Scientist: The target is a CMP/dCMP-type deaminase domain-containing protein from the Terrabacteria group: MDFQLLIDAAKQKLGFRQLSQFAEAGSVAAALATADGQIYTGICIDTSCSMGFCAEQAAAAQMITDGQQRVLQMVAINSAGEPIPPCGRCHEFISQLDPTNHNTQVMIAAGKIMTLEELLPVDWKASK

The starting nanobody, numbered sequentially along its chain, is: AVQLQASGGGFVQPGGSLRLSCAASGFTIKNRLIGWFRQAPGKEREFVSAILVVGDVTYYADSVKGRFTISRDNSKNTVYLQMNSLRAEDTATYYCARLVVLLTDTDFDPEAADVWGQGTQVTVSS

A model of the two together, with the target as the first chain:
Amino acid sequence: MDFQLLIDAAKQKLGFRQLSQFAEAGSVAAALATADGQIYTGICIDTSCSMGFCAEQAAAAQMITDGQQRVLQMVAINSAGEPIPPCGRCHEFISQLDPTNHNTQVMIAAGKIMTLEELLPVDWKASK
Amino acid sequence: AVQLQASGGGFVQPGGSLRLSCAASGFTIKNRLIGWFRQAPGKEREFVSAILVVGDVTYYADSVKGRFTISRDNSKNTVYLQMNSLRAEDTATYYCARLVVLLTDTDFDPEAADVWGQGTQVTVSS
Repeated sequence: MDFQLLIDAAKQKLGFRQLSQFAEAGSVAAALATADGQIYTGICIDTSCSMGFCAEQAAAAQMITDGQQRVLQMVAINSAGEPIPPCGRCHEFISQLDPTNHNTQVMIAAGKIMTLEELLPVDWKASK
Repeated sequence: AVQLQASGGGFVQPGGSLRLSCAASGFTIKNRLIGWFRQAPGKEREFVSAILVVGDVTYYADSVKGRFTISRDNSKNTVYLQMNSLRAEDTATYYCARLVVLLTDTDFDPEAADVWGQGTQVTVSS
């Protein structure tokens, strides 16, 4: 899947929105493509008491609900629409869904693509 | 079974309009990239238009920009191609496809499709 398609999809969901005095969303958006060619989008959610989650996790939750677990490609974008690296929690989260997600291609900056294995080179799960 | 059914082709005079439909069964279009391709006799199948449904993001070949409009109706699980200002060079068999792999940023390769609909003939002649 061309990463520009994923960026375009994420841009359609991007946009800050105040949910309540305790919660806000949408300053980061993400898109992921499954191995069977489906595309899911998500936005970040930030709450008091740190109960929020990343845009990548929101997209993955929808994917999992549809019965998919293998992520082919993933990108997150900031409020300016620029690719940014996923946080460490999102690296770990995606890696736990399926062993083949070591090969997930991640755009971490414009024109820069790395695999999840390259971003998480020492995987504690390998001893399992 | 996963299927796409293209319909709506016909004969039309230059400058006329047609609307093609691509109905999906066996999967939902909501998370898919759906495209239209066409093939004239003696030519290779070429990209016409695509829609990434989850974001309503649309793409058009340069030859059809401003004349064709791709759209969707999720309740009918269907993608449409509105073709206006038709020209003789638009004469072709039109196919819809589900796209799963893009190898390059080259405006959608037919090899990226994993499901093809049957073709519908569009003939533009005076």

All structures and effects on binding are computed rather than measured.

The first trial makes Y59F in the binder's CDR2. What happens?

Colleague: It is predicted to impair binding, so the parent sequence keeps tyrosine. Y59 rests against target L5 and hydrogen-bonds to target D8. Phenylalanine retains the ring but lacks the hydroxyl, which suggests that the hydrogen bond matters, although the variant cannot be placed reliably on the target.

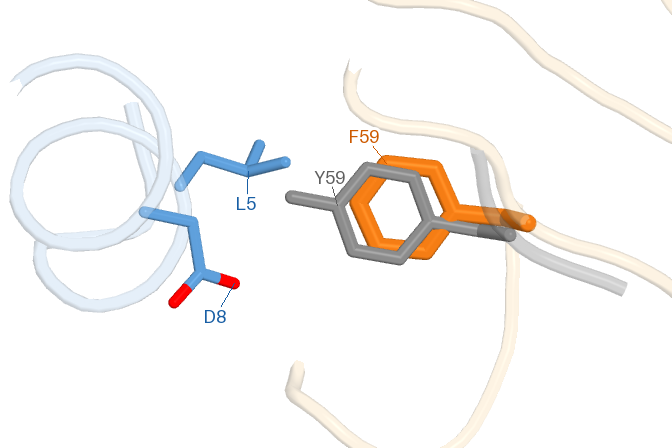
Y59F is shown with target L5 and D8, with the old side chain gray, the new one orange and target residues blue. Dashes in these pictures mark polar contacts in a single prediction; the text goes by what most predictions agree on, which may be fewer bonds.

Scientist: What about L33I, in CDR1?

Colleague: That change is expected to reduce affinity sharply and is dropped. Binder L33 only grazes target M1 and L5, and the isoleucine variant has no dependable bound structure, so the contacts do not explain so large a loss. Branching closer to the backbone may disturb the loop's shape.

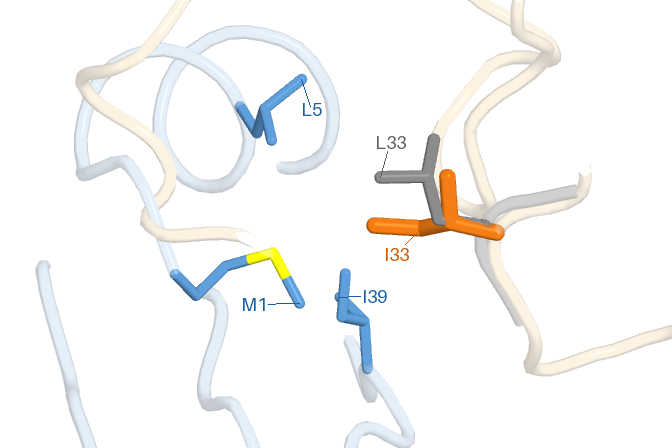
L33I is overlaid on the parent's pose beside target M1, L5 and I39.

Scientist: How does Y59I fare in CDR2?

Colleague: It is predicted to be strongly deleterious, and Y59 stays. Isoleucine has neither the hydroxyl that bonds to target D8 nor the ring that lies against target L5. Its own contacts are uncertain, but the larger loss than with phenylalanine suggests that the ring contributes too.

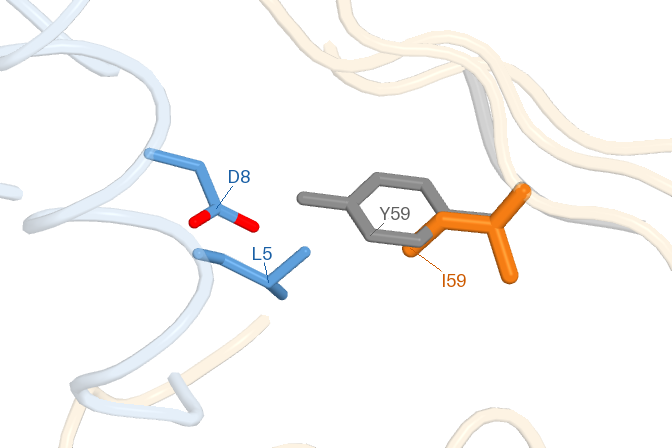
Y59I is overlaid on the parent's pose beside target L5 and D8.

Scientist: And R32Q, in CDR1?

Colleague: It is expected to hurt considerably, so arginine remains. Binder R32 forms a salt bridge with target D36, hydrogen-bonds to that residue's backbone and leans on target Q38. The variant's placement is unresolved, but glutamine is shorter and uncharged, making loss of the salt bridge a likely cause.

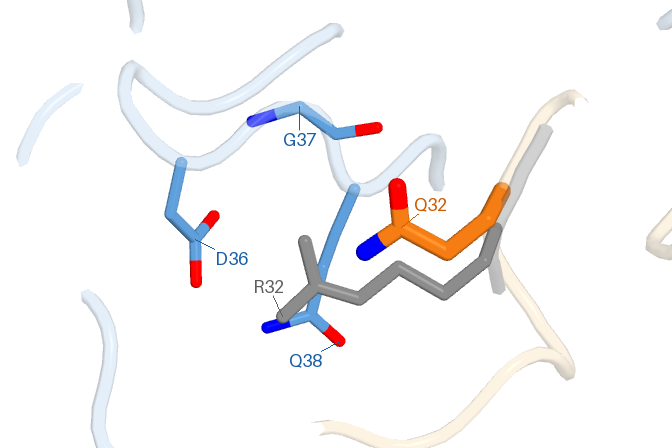
R32Q is shown with target D36, G37 and Q38.

Scientist: What does T104A do in CDR3?

Colleague: It is predicted to improve binding and joins the parent sequence. Threonine and alanine both just brush target D2, but the neighbouring binder D105 loses its close like-charge approach to D2. The smaller side chain may let the loop ease that repulsion.

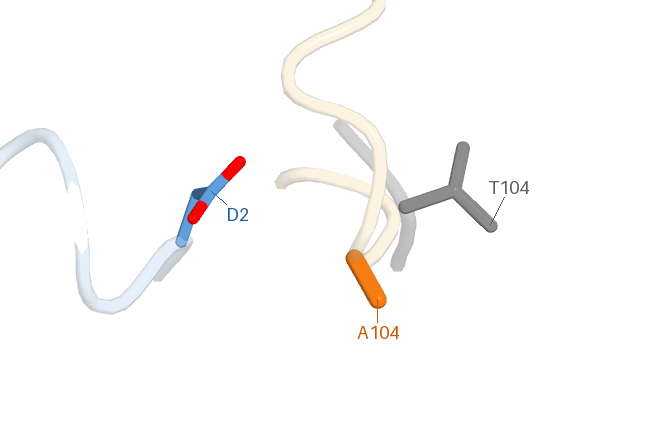
T104A is shown with target D2.

Scientist: On that background, what comes of G55A in CDR2?

Colleague: The change is expected to enhance affinity greatly and is carried forward. Glycine hardly reaches target Q12, whereas alanine's methyl group sits against target A9 and Q12. Elsewhere, binder V57 gains contact with target Q12 and binder L102 with target L72 and Q73, while binder V54 loses target T41. The methyl probably fills a small gap, and it may also steady the loop.

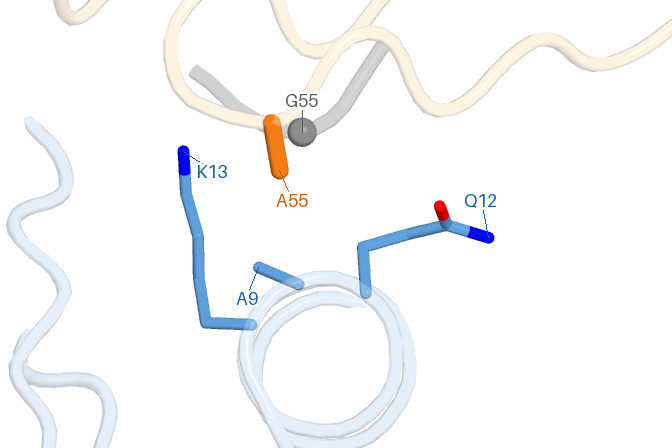
G55A appears beside target A9, Q12 and K13.

Scientist: The next trial is K30R, in CDR1. What is the prediction?

Colleague: It is predicted to be neutral, so lysine stays. In the current parent sequence, K30 makes only glancing contact with target D66, while arginine forms a salt bridge with it. The contacts alone do not explain the lack of gain, though exposed charge pairs often add little because water competes for them.

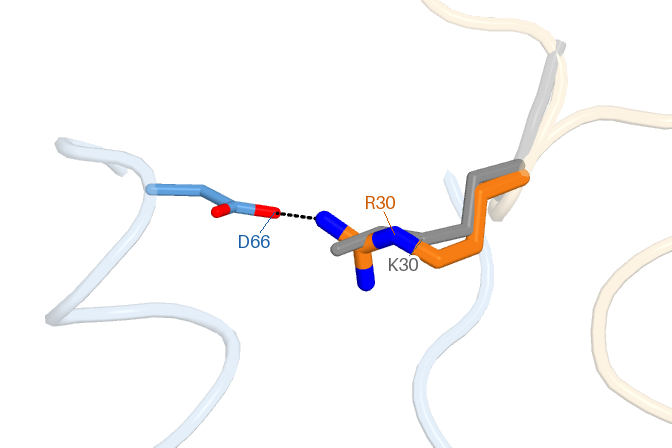
K30R is shown with target D66.

Scientist: What about N31H, next along CDR1?

Colleague: Affinity is expected to stay about the same, and the change is not kept. Binder N31 lies against target Q38 and Y40, pairs backbone to backbone with target I39, and also hydrogen-bonds to the I39 backbone through its side chain. Histidine preserves all this and adds packing against I39. Either polar side chain seems able to fill the role.

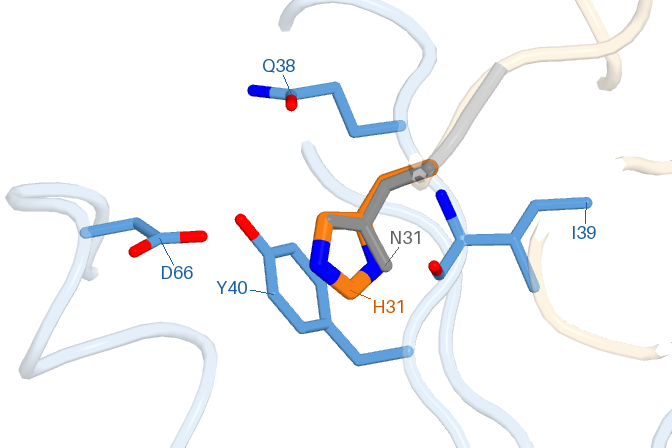
N31H appears among target Q38, I39, Y40 and D66.

Scientist: How does T106S in CDR3 compare?

Colleague: It is expected neither to help nor to hurt, so threonine remains. Binder T106 rests on target Q4. Serine, a methyl group smaller, only skims target D2, and binder D105 stops packing against D2. These contacts apparently contribute little.

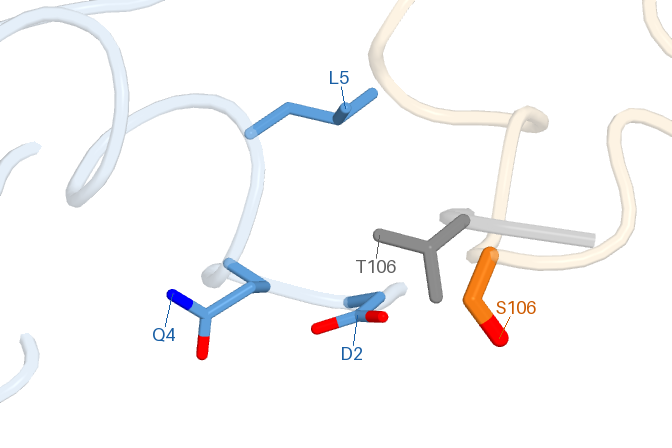
T106S is shown with target D2, Q4 and L5.

Scientist: And V57T, in CDR2?

Colleague: This one is predicted to impair binding, and the parent sequence retains valine. Binder V57 fits against target D8 and Q12, while threonine keeps only D8. The side chains are similar in shape, but threonine has a hydroxyl in place of a methyl. The site probably prefers a nonpolar group against the carbon portions of those polar target residues.

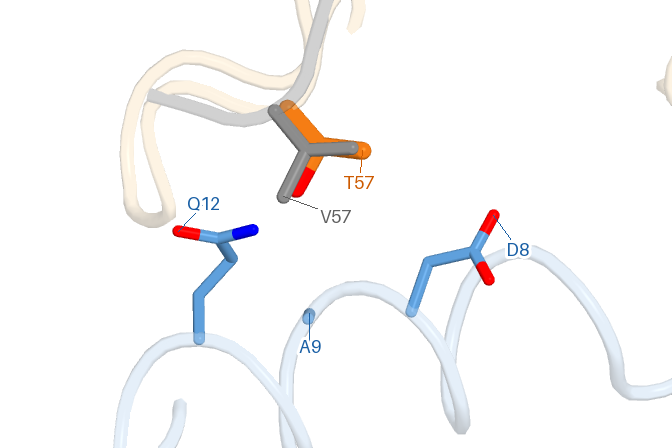
V57T appears beside target D8, A9 and Q12.

Scientist: What happens with L52V in the same loop?

Colleague: Predicted binding is essentially unchanged, and leucine stays. Binder L52 spans target L5 and I39, both hydrophobic. The shorter valine reaches only I39, and binder D105 also loses its packing against target D2. A smaller nonpolar side chain that still meets I39 appears sufficient.

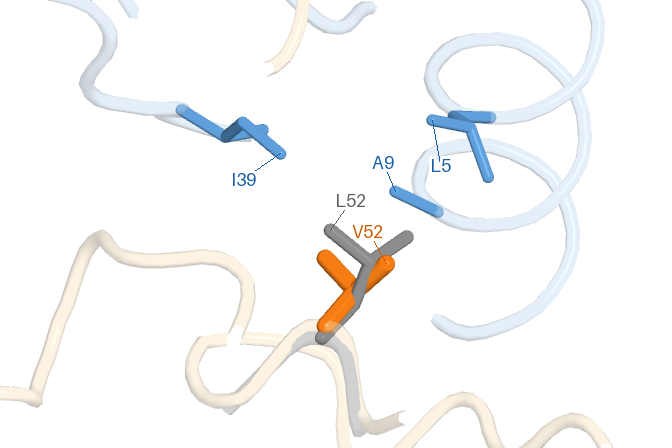
L52V is shown with target L5, A9 and I39.

Scientist: What is the effect of V100N, in CDR3?

Colleague: It is predicted to be beneficial and enters the parent sequence alongside T104A and G55A. Valine makes no consistent contact with the target, and asparagine only grazes target G37. However, binder V101 now settles against G37, and binder L102 against target A33. The benefit may therefore be indirect, with asparagine allowing a loop shape that seats its neighbours better.

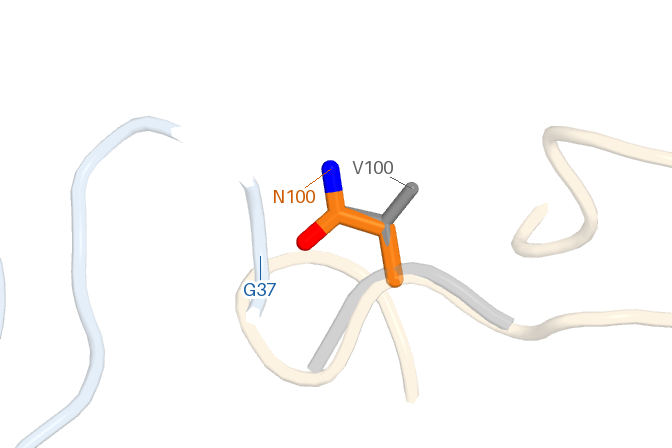
V100N is shown with target G37.

Scientist: How does K30R in CDR1 behave in this new parent sequence?

Colleague: Again it is predicted to be neutral and is left out. Lysine just brushes target D66, and this time arginine has no lasting target contact. Since the outcome is the same with or without the salt bridge, that pairing seems to matter little.

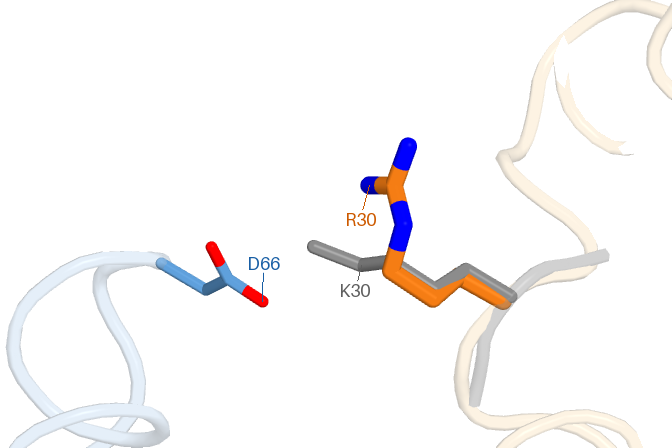
K30R is drawn beside target D66.

Scientist: What about D105S, in CDR3?

Colleague: Little effect on affinity is expected, so aspartate remains. In this parent sequence, binder D105 is once more close to the like charge of target D2. Serine removes that charge and rests against D2. The absence of a gain suggests that the repulsion is weak here, which also argues for caution in using it to explain T104A.

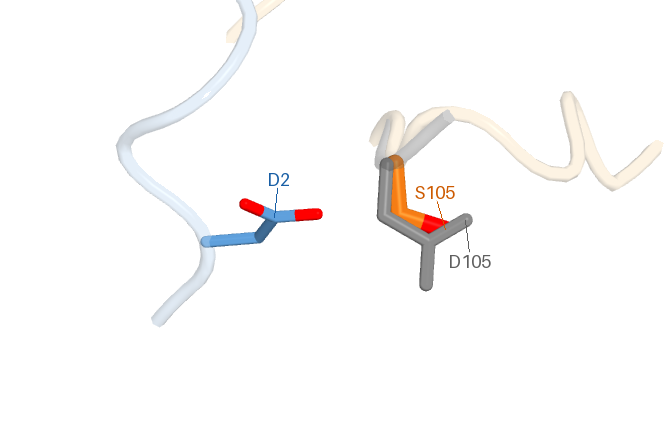
D105S is shown with target D2.

Scientist: And A55G, which restores the starting residue in CDR2?

Colleague: The reversal is expected to reduce affinity, so alanine is retained. Its packing against target A9 and Q12 gives way to faint contact with target Q12 and K13. Binder L52 picks up target A9 and binder V54 regains target T41, apparently without compensating. This supports a role for the methyl group in both backgrounds.

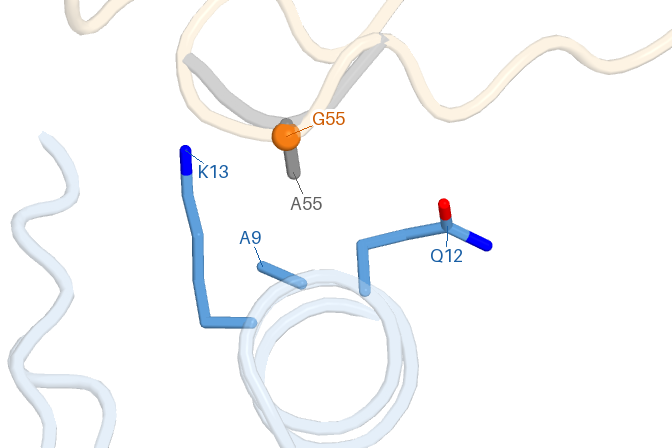
A55G appears beside target A9, Q12 and K13.

Scientist: How does the neighbouring change V54I fare?

Colleague: It is predicted to leave binding much as it is, and valine stays. Both residues hydrogen-bond through their backbone to target K13 and lie against target I39. Isoleucine also reaches target Y40, but the shared contacts seem to supply what this position needs.

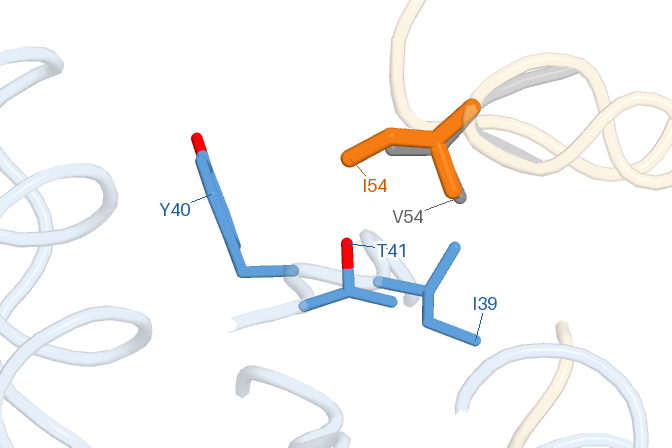
V54I is shown with target I39, Y40 and T41.

Scientist: What does R32I do in CDR1?

Colleague: It is predicted to be deleterious, so arginine is kept. The salt bridge and hydrogen bond to target D36 disappear, and isoleucine scarcely meets target Q38. Binder L52 trades target L5 for A9, binder V101 gains target I39, and binder L102 loses target A33. As with glutamine, the likely problem is the absence of a long, positively charged side chain to reach D36.

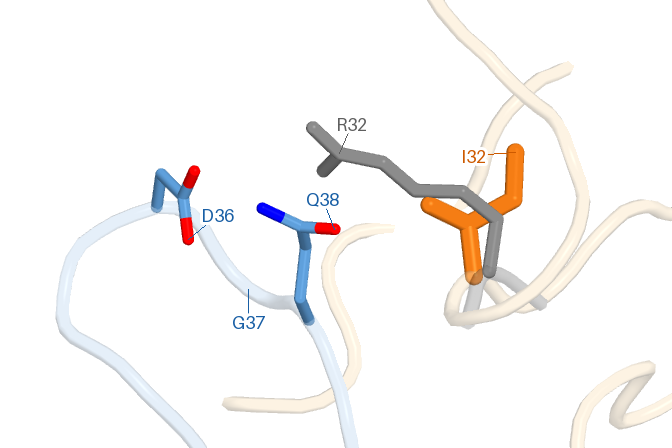
R32I appears beside target D36, G37 and Q38.

Scientist: Which design ranks best overall?

Colleague: The one carrying G55A, V100N and T104A, which is predicted to bind far better than the start and has a confidently modelled interface. Its sequence is: AVQLQASGGGFVQPGGSLRLSCAASGFTIKNRLIGWFRQAPGKEREFVSAILVVADVTYYADSVKGRFTISRDNSKNTVYLQMNSLRAEDTATYYCARLNVLLADTDFDPEAADVWGQGTQVTVSS

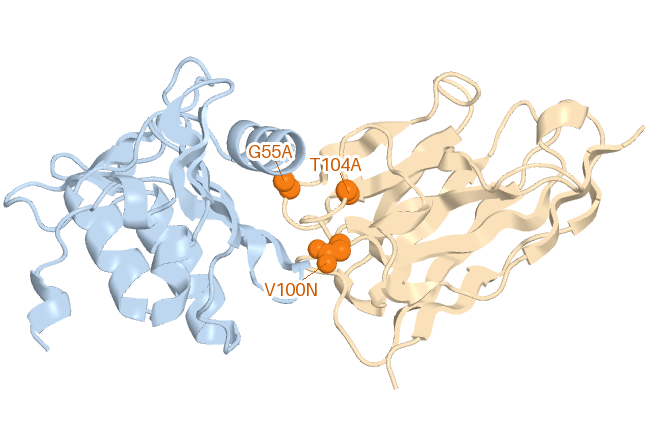
The final complex shows the target in pale blue and the binder in pale orange, with side chains that differ from the start as orange spheres.

Scientist: What does this target want from a binder?

Colleague: The predictions favor arginine at binder position 32 to pair with target D36, and tyrosine at 59 to offer a ring to target L5 and a hydroxyl to target D8. Along the target helix bearing D8, A9 and Q12, they favor compact nonpolar side chains, with alanine at binder position 55 and valine at 57.

Around the target strand containing I39 there is more latitude. Binder position 31 accepts asparagine or histidine with its hydrogen bonds intact, while 52 and 54 tolerate modest changes in hydrophobic size. In CDR3, the predictions favor N100 and A104, probably for their effect on the loop, since neither makes much contact. Binder V101, L102 and F108 supply packing in the model, though no trial tests them directly.

The changes to avoid are replacing binder R32 with a shorter uncharged residue, removing the hydroxyl or ring of Y59, and placing glycine at 55, threonine at 57 or isoleucine at 33. An extra contact alone, as with K30R or V54I, need not raise predicted affinity.